# Side-chain preferences of a minibinder against an eL8-family protein

Target sequence: MNDWLKHLGLAYRAGKIVTGEDNIIYHIREKKVNLVIVATNASNNTKKKYFDKCSFYNIQCIEQGTIQDISHAIGKNNRVAVGVTDAGFAKGLLAKILK

Starting binder sequence: NESEENLSPSELVRRQLLNSMPIFDLFKEKNGGGESDEDLAIRLLKTTMPSLLKSLLAVVKKEKGKTAKEILREVIKEYRRRQREAAAQ

Backbone model:
């Protein structure tokens, strides 16, 4: 498992990851999320929805990892996106992704 | 009053590009070299934000007279200007 996916799992266990489309969009609108990660194999409509929402509310948004990789890292199924609700974990994830 | 539907596609794209500039700085620090900033930004978009790149290209087709690189150059220039202003204040 890639280093950033191991770190995503740590963030999830620390209670710093939100999942579910409605829940993630709610946290985007409330500006309670520091980074949104959308799966690379999510649908184009899903990717556009998250990028447009993040753009409106000034939230960082990237595409990284497959649905399978993200889901496995947090012990869930069919997770097309996650919201990172902690600035420290968001920075750590980005540092590992962008190396 | 203000709602999500008030922003045009061009405004959304430019806003998200500007929001991504701290990510671009981090990427440039680790991966920069002899490339122009615009070429490097396109590499970042291709690898981590391909949907934003797609949206940028769609905006370019609707707005005559500007290329994707010109829009990126404008956003990068604006971001750098804001950084300098913040440092001076």
């Amino acid at each position: 498992m890639n280093d950033w996916l191991k770190h995503l799992g740590l963030a999830y266990r620390a209670g710093k990851i939100v999942t579910g489309e409605d829940n993630i969009i709610y946290h985007i609108r409330e500006k309670k999320v520091n980074l949104v990660i959308v799966a690379t194999n999510a649908s184009n409509n899903t990717k556009k929805k998250y990028f447009d929402k993040c753009s409106f509310y000034n939230i960082q948004c990237i595409e990284q990892g497959t649905i399978q990789d993200i889901s496995h890292a947090i012990g869930k199924n069919n997770r097309v996106a996650v919201g990172v609700t902690d600035a420290g974990f968001a920075k750590g994830l980005l540092a590992k992704i962008l190396k | 009053n203000e709602s999500e539907e008030n922003l045009s596609p061009s405004e959304l794209v430019r806003r998200q590009l500007l929001n991504s500039m701290p990510i671009f700085d981090l990427f440039k620090e680790k991966n920069g070299g002899g490339e122009s900033d615009e070429d490097l930004a396109i590499r970042l978009l291709k690898t981590t934000m391909p949907s934003l790149l797609k949206s940028l290209l769609a905006v370019v087709k609707k707005e005559k007279g500007k290329t994707a690189k010109e829009i990126l150059r404008e956003v990068i220039k604006e971001y750098r200007r804001r950084q300098r202003e913040a440092a001076a204040q």

The target is a ribosomal protein eL8/eL30/eS12/Gadd45 domain-containing protein from the Terrabacteria group, and the binder is a helical design of 89 residues. All structures and outcomes here are predictions, not measurements, and real binding may differ.

The binder's first helix runs from target helix residues F51, D52, S55 and F56, past the target loop at N58 to Q60, to a hydrophobic patch formed by target L94 and L98. Binder residues T48 to S51, where the second and third helices meet, lie against target F51 and the target strand carrying I62 and E63. Each mutant is made from the working design, the best one so far, and is compared with it.

## The first helix and the N-terminal loop

The edit K30N shortens a first-helix lysine that rests against target L98. Predicted binding is unchanged, and K30 stays. The asparagine only grazes target L98 and K99, which suggests that the lysine's packing contributes little.

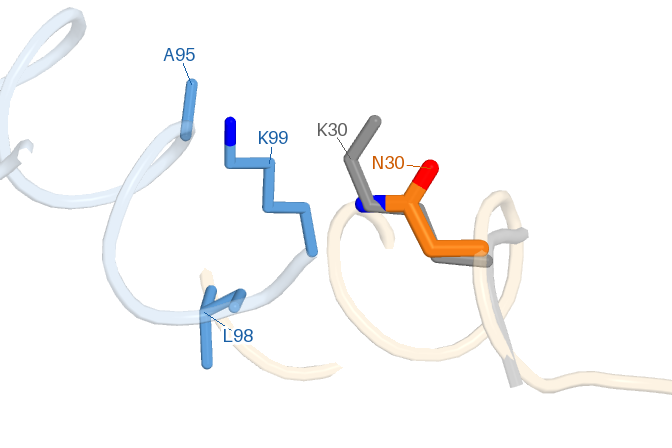
K30N beside target A95, L98 and K99, with the old side chain in gray, the new one in orange and target residues in blue. Throughout, dashed lines are the polar contacts of just the one model drawn; a bond that most other predictions lack is treated as absent in the text.

I23T places a small polar residue in the first helix, where isoleucine contacts target Q60, L94 and L98. The mutant performs about the same in silico and is not kept. T23 hydrogen bonds to target Q60, while binder L26 gains contact with target A95. These gains may offset the lost hydrophobic packing.

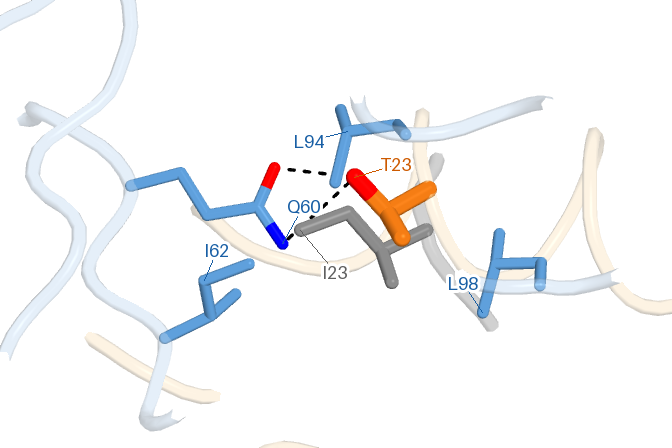
I23T with target Q60, I62, L94 and L98.

P22K replaces a first-helix proline that has only marginal contact with target Q60. Predicted affinity is higher, and this mutant becomes the working design. K22 donates a hydrogen bond to the backbone of target N58. The gain may come from that bond, from a more regular helix once the proline is gone, or from both.

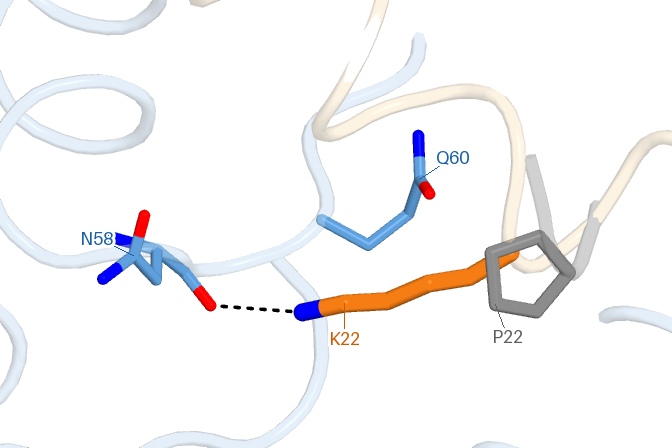
P22K with target N58 and Q60.

The next mutant combines E5L, at a loop glutamate that skims target F56, with I23Q, at the isoleucine lying against target Q60, L94 and L98. It underperforms by a wide margin in silico and is discarded. L5 makes no lasting contact, and Q23 only brushes target C61, I62, L94 and L98. Since threonine is tolerated at position 23, glutamine may be too long a polar group for the spot, although the two edits are not separated.

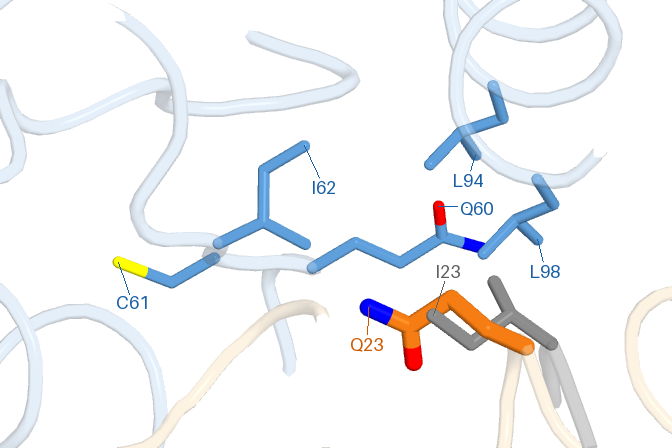
I23Q with target Q60, C61, I62, L94 and L98.

E5D keeps the charge of that loop glutamate near target F56 but shortens its reach. The edit is computed to be neutral, and E5 remains. The aspartate does not engage the target, so the faint original contact appears dispensable.

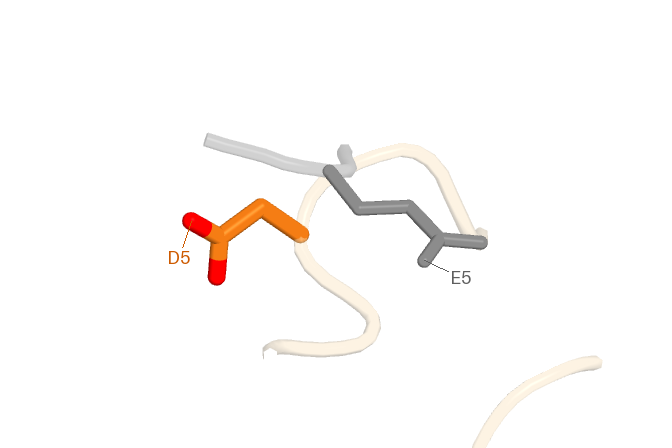
E5D, with the old binder laid onto the new pose and no target residue close enough to draw.

## The leucine patch and the charged target helix

F27L in the first helix and L44I in the second alter two residues at the fringe of target L98. Predicted binding is sharply reduced, and neither is retained. Binder L27 and T48 now lie against target L98, but binder L26 loses its packing there and N31 loses its hydrogen bond to that residue's backbone. These conservative edits may change how the binder helices fit together, with either or both responsible.

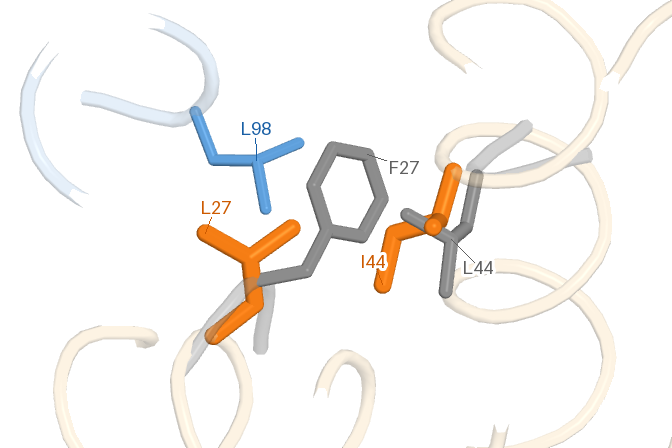
F27L and L44I with target L98.

L52K puts a positive charge in the third helix, at a leucine that lightly touches target E63. The mutant is far inferior by the score and is set aside. K52 forms a salt bridge with target D52 and contacts target F51, but it also approaches the like-charged target K48. The pose shifts, and binder I23 comes away from target L98. Repulsion and displacement probably outweigh the new ion pair.

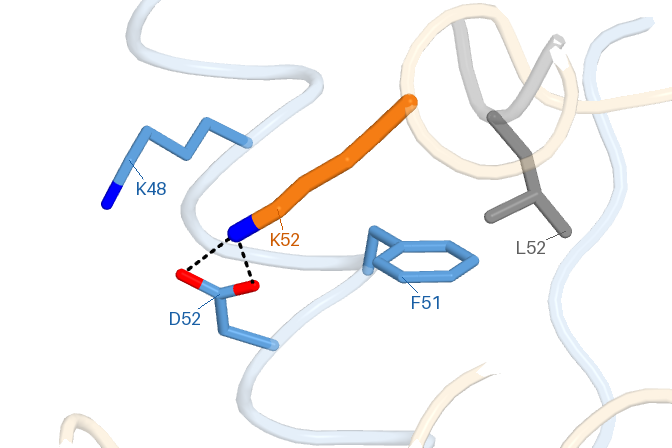
L52K with target K48, F51 and D52.

E2I removes a loop glutamate that forms salt bridges with target R29 and K53 in the working design. Predicted affinity stays about level, so E2 is kept. The isoleucine finds no stable partner. Salt bridges from a chain end may be worth little because water competes for the charges and the loop can move.

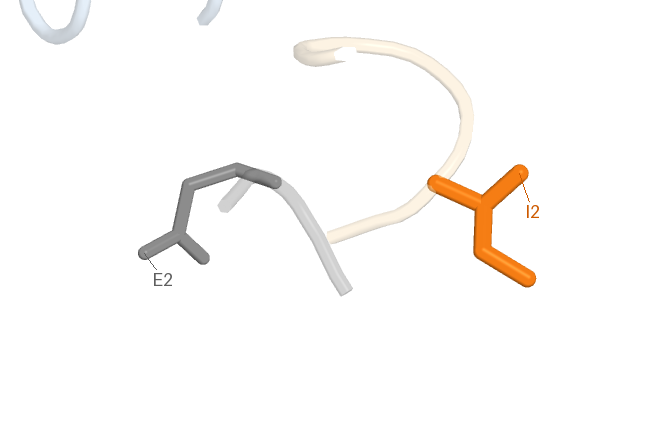
E2I, with the old binder laid onto the new pose and no target residue within drawing range.

F27K, made alone, exchanges the aromatic ring at the edge of target L98 for a flexible cation. It is computed to be strongly unfavorable and is dropped. K27 hydrogen bonds to the backbone of target L98 and K99, yet binder L26 and N31 again lose their interactions with target L98. The same losses accompany leucine at this position, suggesting that the ring holds its neighbors in place.

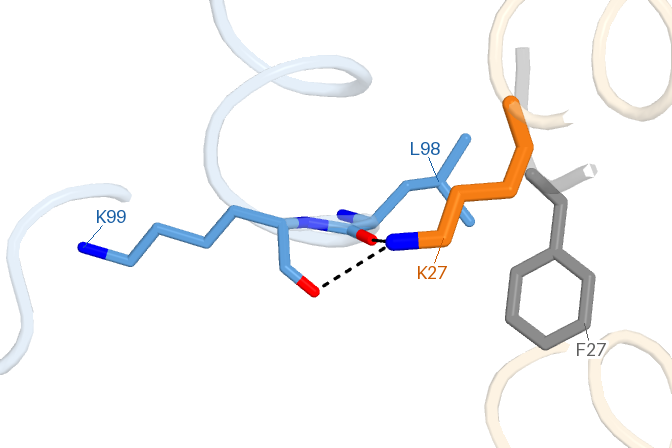
F27K with target L98 and K99.

R15E reverses the charge of a first-helix arginine that leans on target S55. Predicted binding is essentially unchanged, and R15 stays. E15 keeps only a glancing contact with target S55, and binder Q16 no longer packs there. This part of the interface seems to tolerate some loosening.

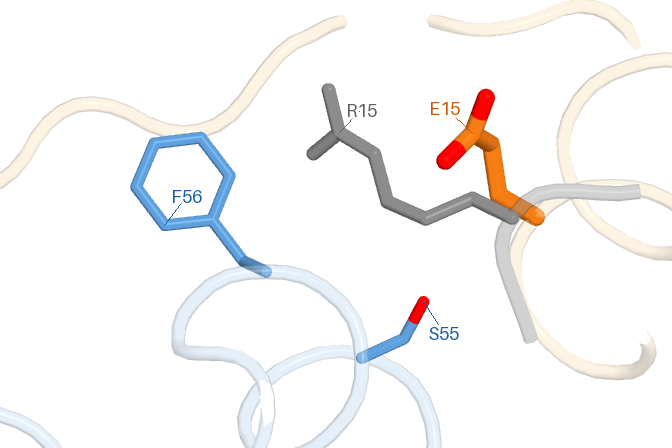
R15E with target S55 and F56.

## The target strand and the surrounding binder helices

N31E replaces the asparagine bonded to the backbone of target L98. It is paired with S51E, at a third-helix serine that hydrogen bonds to target E63 through both backbone and side chain. Predicted affinity is much lower, and the pair is rejected. Those bonds disappear, and E51, though in contact with target F51, sits close to the negative charge of target E63. Glutamate side chains cannot ordinarily donate hydrogen bonds, so either edit could account for the decline, with repulsion a likely added cost.

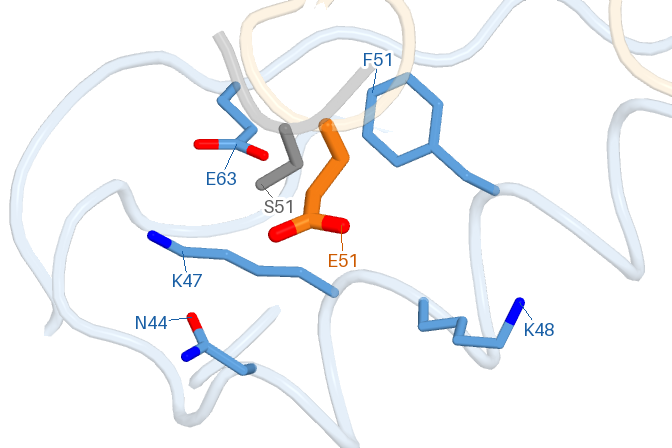
S51E with target N44, K47, K48, F51 and E63.

E5D, at the loop position near target F56, is next combined with L26P, at a first-helix leucine seated on target L94 and L98. The mutant greatly underperforms in silico and is not carried forward. It cannot be placed reliably on the target, so its contacts are unknown. Because E5D alone is neutral, the proline is the probable cause: it removes a hydrophobic anchor and interrupts the helix's backbone hydrogen bonding.

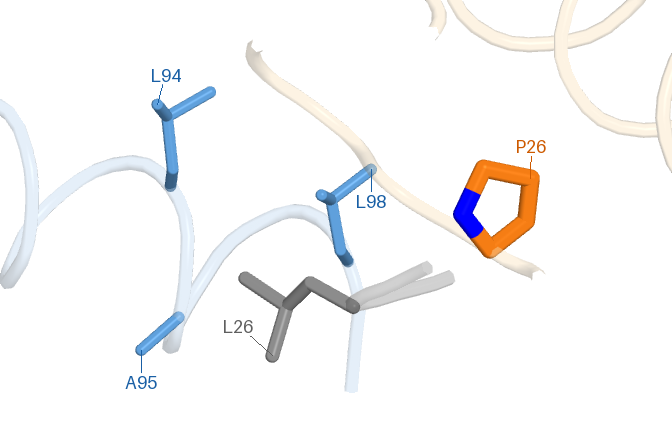
L26P, laid onto the earlier design's pose, with target L94, A95 and L98.

V59K adds a charge at a third-helix valine that has no persistent contact with the target. The two designs are comparable by the score, and V59 remains. The lysine also stays clear of the target, and the binder apparently accommodates either residue.

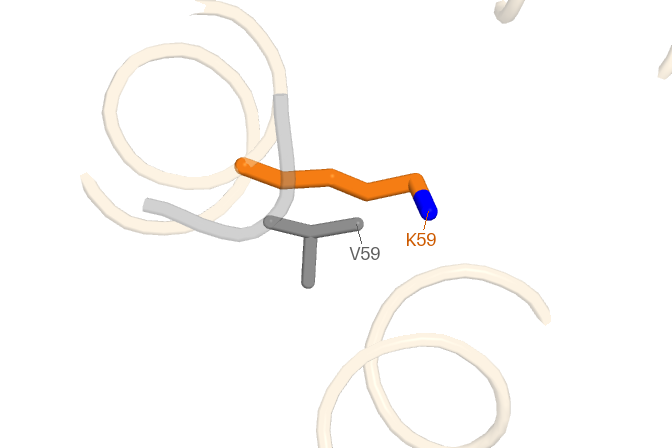
V59K, with no target residue near enough to be shown.

E5R reverses the loop charge near target F56, while K30N replaces a lysine that now rests on target K99. Together they are computed to be neutral, and neither is adopted. R5 lies against target F56, N30 is disengaged, and the backbone of binder N19 gains a hydrogen bond to target Q60. These exchanges are consistent with positions 5 and 30 being peripheral.

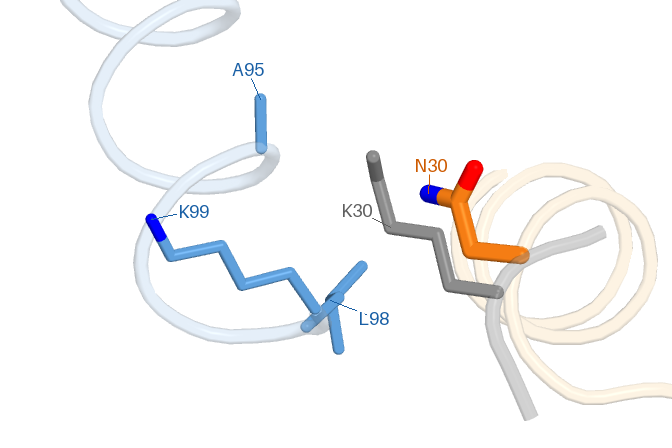
K30N with target A95, L98 and K99.

L12K changes a first-helix leucine in contact with target D52. In the same mutant, T48Y enlarges a second-helix threonine that touches target I62 and shares a backbone hydrogen bond with target E63. Predicted binding is improved, and both edits enter the working design. Y48 preserves those interactions, extends to target Q64, I97 and L98, and hydrogen bonds to the backbone of target I97. K12 has no settled contact, while binder R15 gains a hydrogen bond to target S55 and S51 meets target K47. The tyrosine's reach is a plausible explanation, but no mutant isolates it.

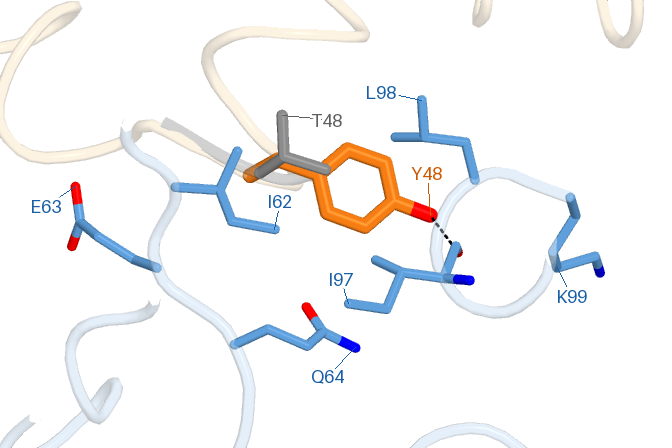
T48Y with target I62, E63, Q64, I97, L98 and K99.

## The first helix along the leucine patch and target loop

F27Y adds a hydroxyl to the ring bordering target L98, and K30L replaces a lysine that at this stage hydrogen bonds to the backbone of target A95. The mutant outperforms the working design in silico and takes its place. Y27 sits against target L98, and L30 lightly touches target A95 and L98. Elsewhere, binder R15 gains a bond to the backbone of target D52, and Y48 loses contact with target I62. Keeping the ring while covering the hydrophobic patch more fully may explain the gain, which belongs to the pair.

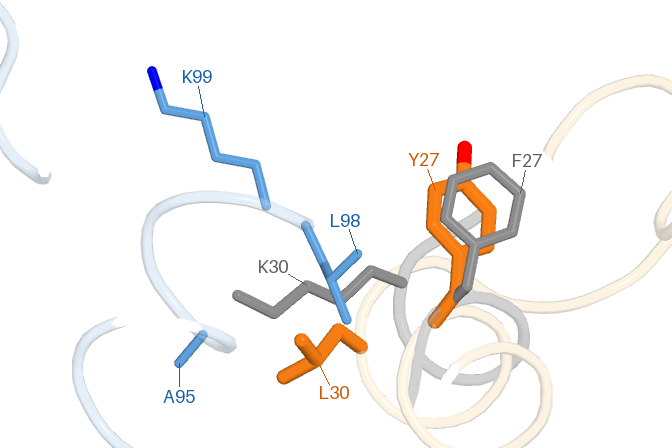
K30L and F27Y with target A95, L98 and K99.

E2M removes the glutamate that pairs with target R29 and K53 and now also contacts target F56 and Y57. It comes with N19H, at a first-helix asparagine that touches target S55 and N58 and bonds to the backbone of target I59. Predicted affinity is far lower, and both are discarded. M2 only skims target F56 and Y57. H19 keeps the asparagine's interactions and adds contact with target I59 and Q60, but binder R15 loses its bonds to target D52 and S55, turning to the backbone of target F56. Histidine may crowd the site, yet earlier edits at positions 2 and 15 are neutral, so the contacts do not clearly explain the drop.

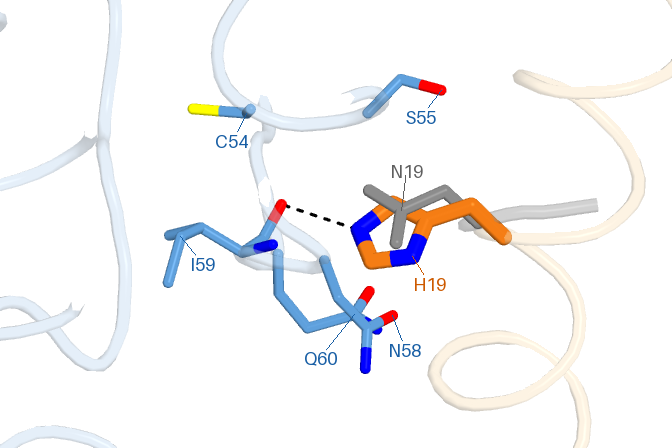
N19H with target C54, S55, N58, I59 and Q60.

I23T, at the isoleucine against target Q60 and L98, is combined with I42E, at a second-helix isoleucine with no regular target contact. The mutant is greatly inferior by the score and is not kept. No dependable binding arrangement is predicted. I23T is neutral in the starting design, so the charge at position 42 may disturb the binder's own packing, though threonine could also behave differently in this background.

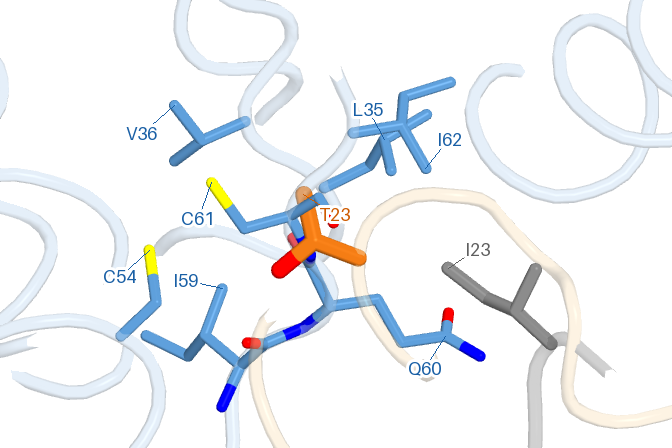
I23T, laid onto the earlier design's pose, with target residues including I59, Q60, C61 and I62.

## The complete interface

The best design carries L12K, P22K, F27Y, K30L and T48Y. Its predicted binding is greatly improved over the start, and its interface is modelled with confidence.

Final binder sequence: NESEENLSPSEKVRRQLLNSMKIFDLYKELNGGGESDEDLAIRLLKTYMPSLLKSLLAVVKKEKGKTAKEILREVIKEYRRRQREAAAQ

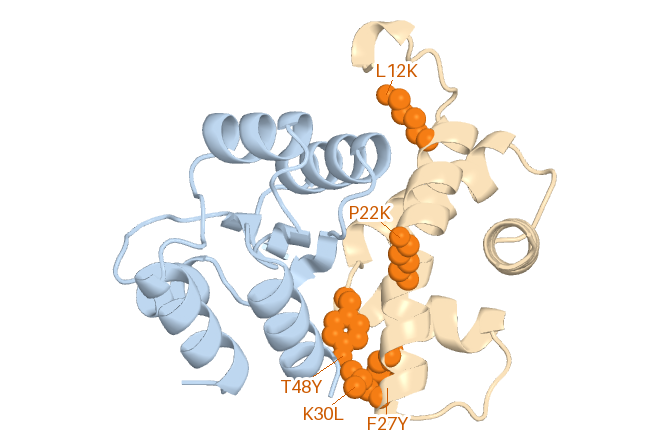
The final complex, with the target in pale blue, the binder in pale orange and side chains that differ from the start as orange spheres.

The predictions favor a binder that covers target L94, I97 and L98 with hydrophobic and aromatic side chains. On the binder, this means leucine at 26, an aromatic ring at 27 and a compact branched residue at 23, preferably isoleucine. Tyrosine at 48 is favored together with K12, as is tyrosine at 27 together with L30. Small polar side chains supply the surrounding hydrogen bonds: binder N19 to the backbone of target I59, N31 to the backbone of target L98, and S51 to target E63. Binder Q16 and M49 cover target F51, but alternatives there are untested.

Binder positions 2, 5, 15, 30 and 59 each accept at least one substitution with little predicted effect. The predictions disfavor proline within the first helix and lysine at 27 or 52. On the less direct evidence of paired edits, they also disfavor glutamate at 31, 42 or 51, glutamine at 23, histidine at 19, and F27L with L44I. A new salt bridge or hydrogen bond is not expected to help when it costs the binder its packing around target L98.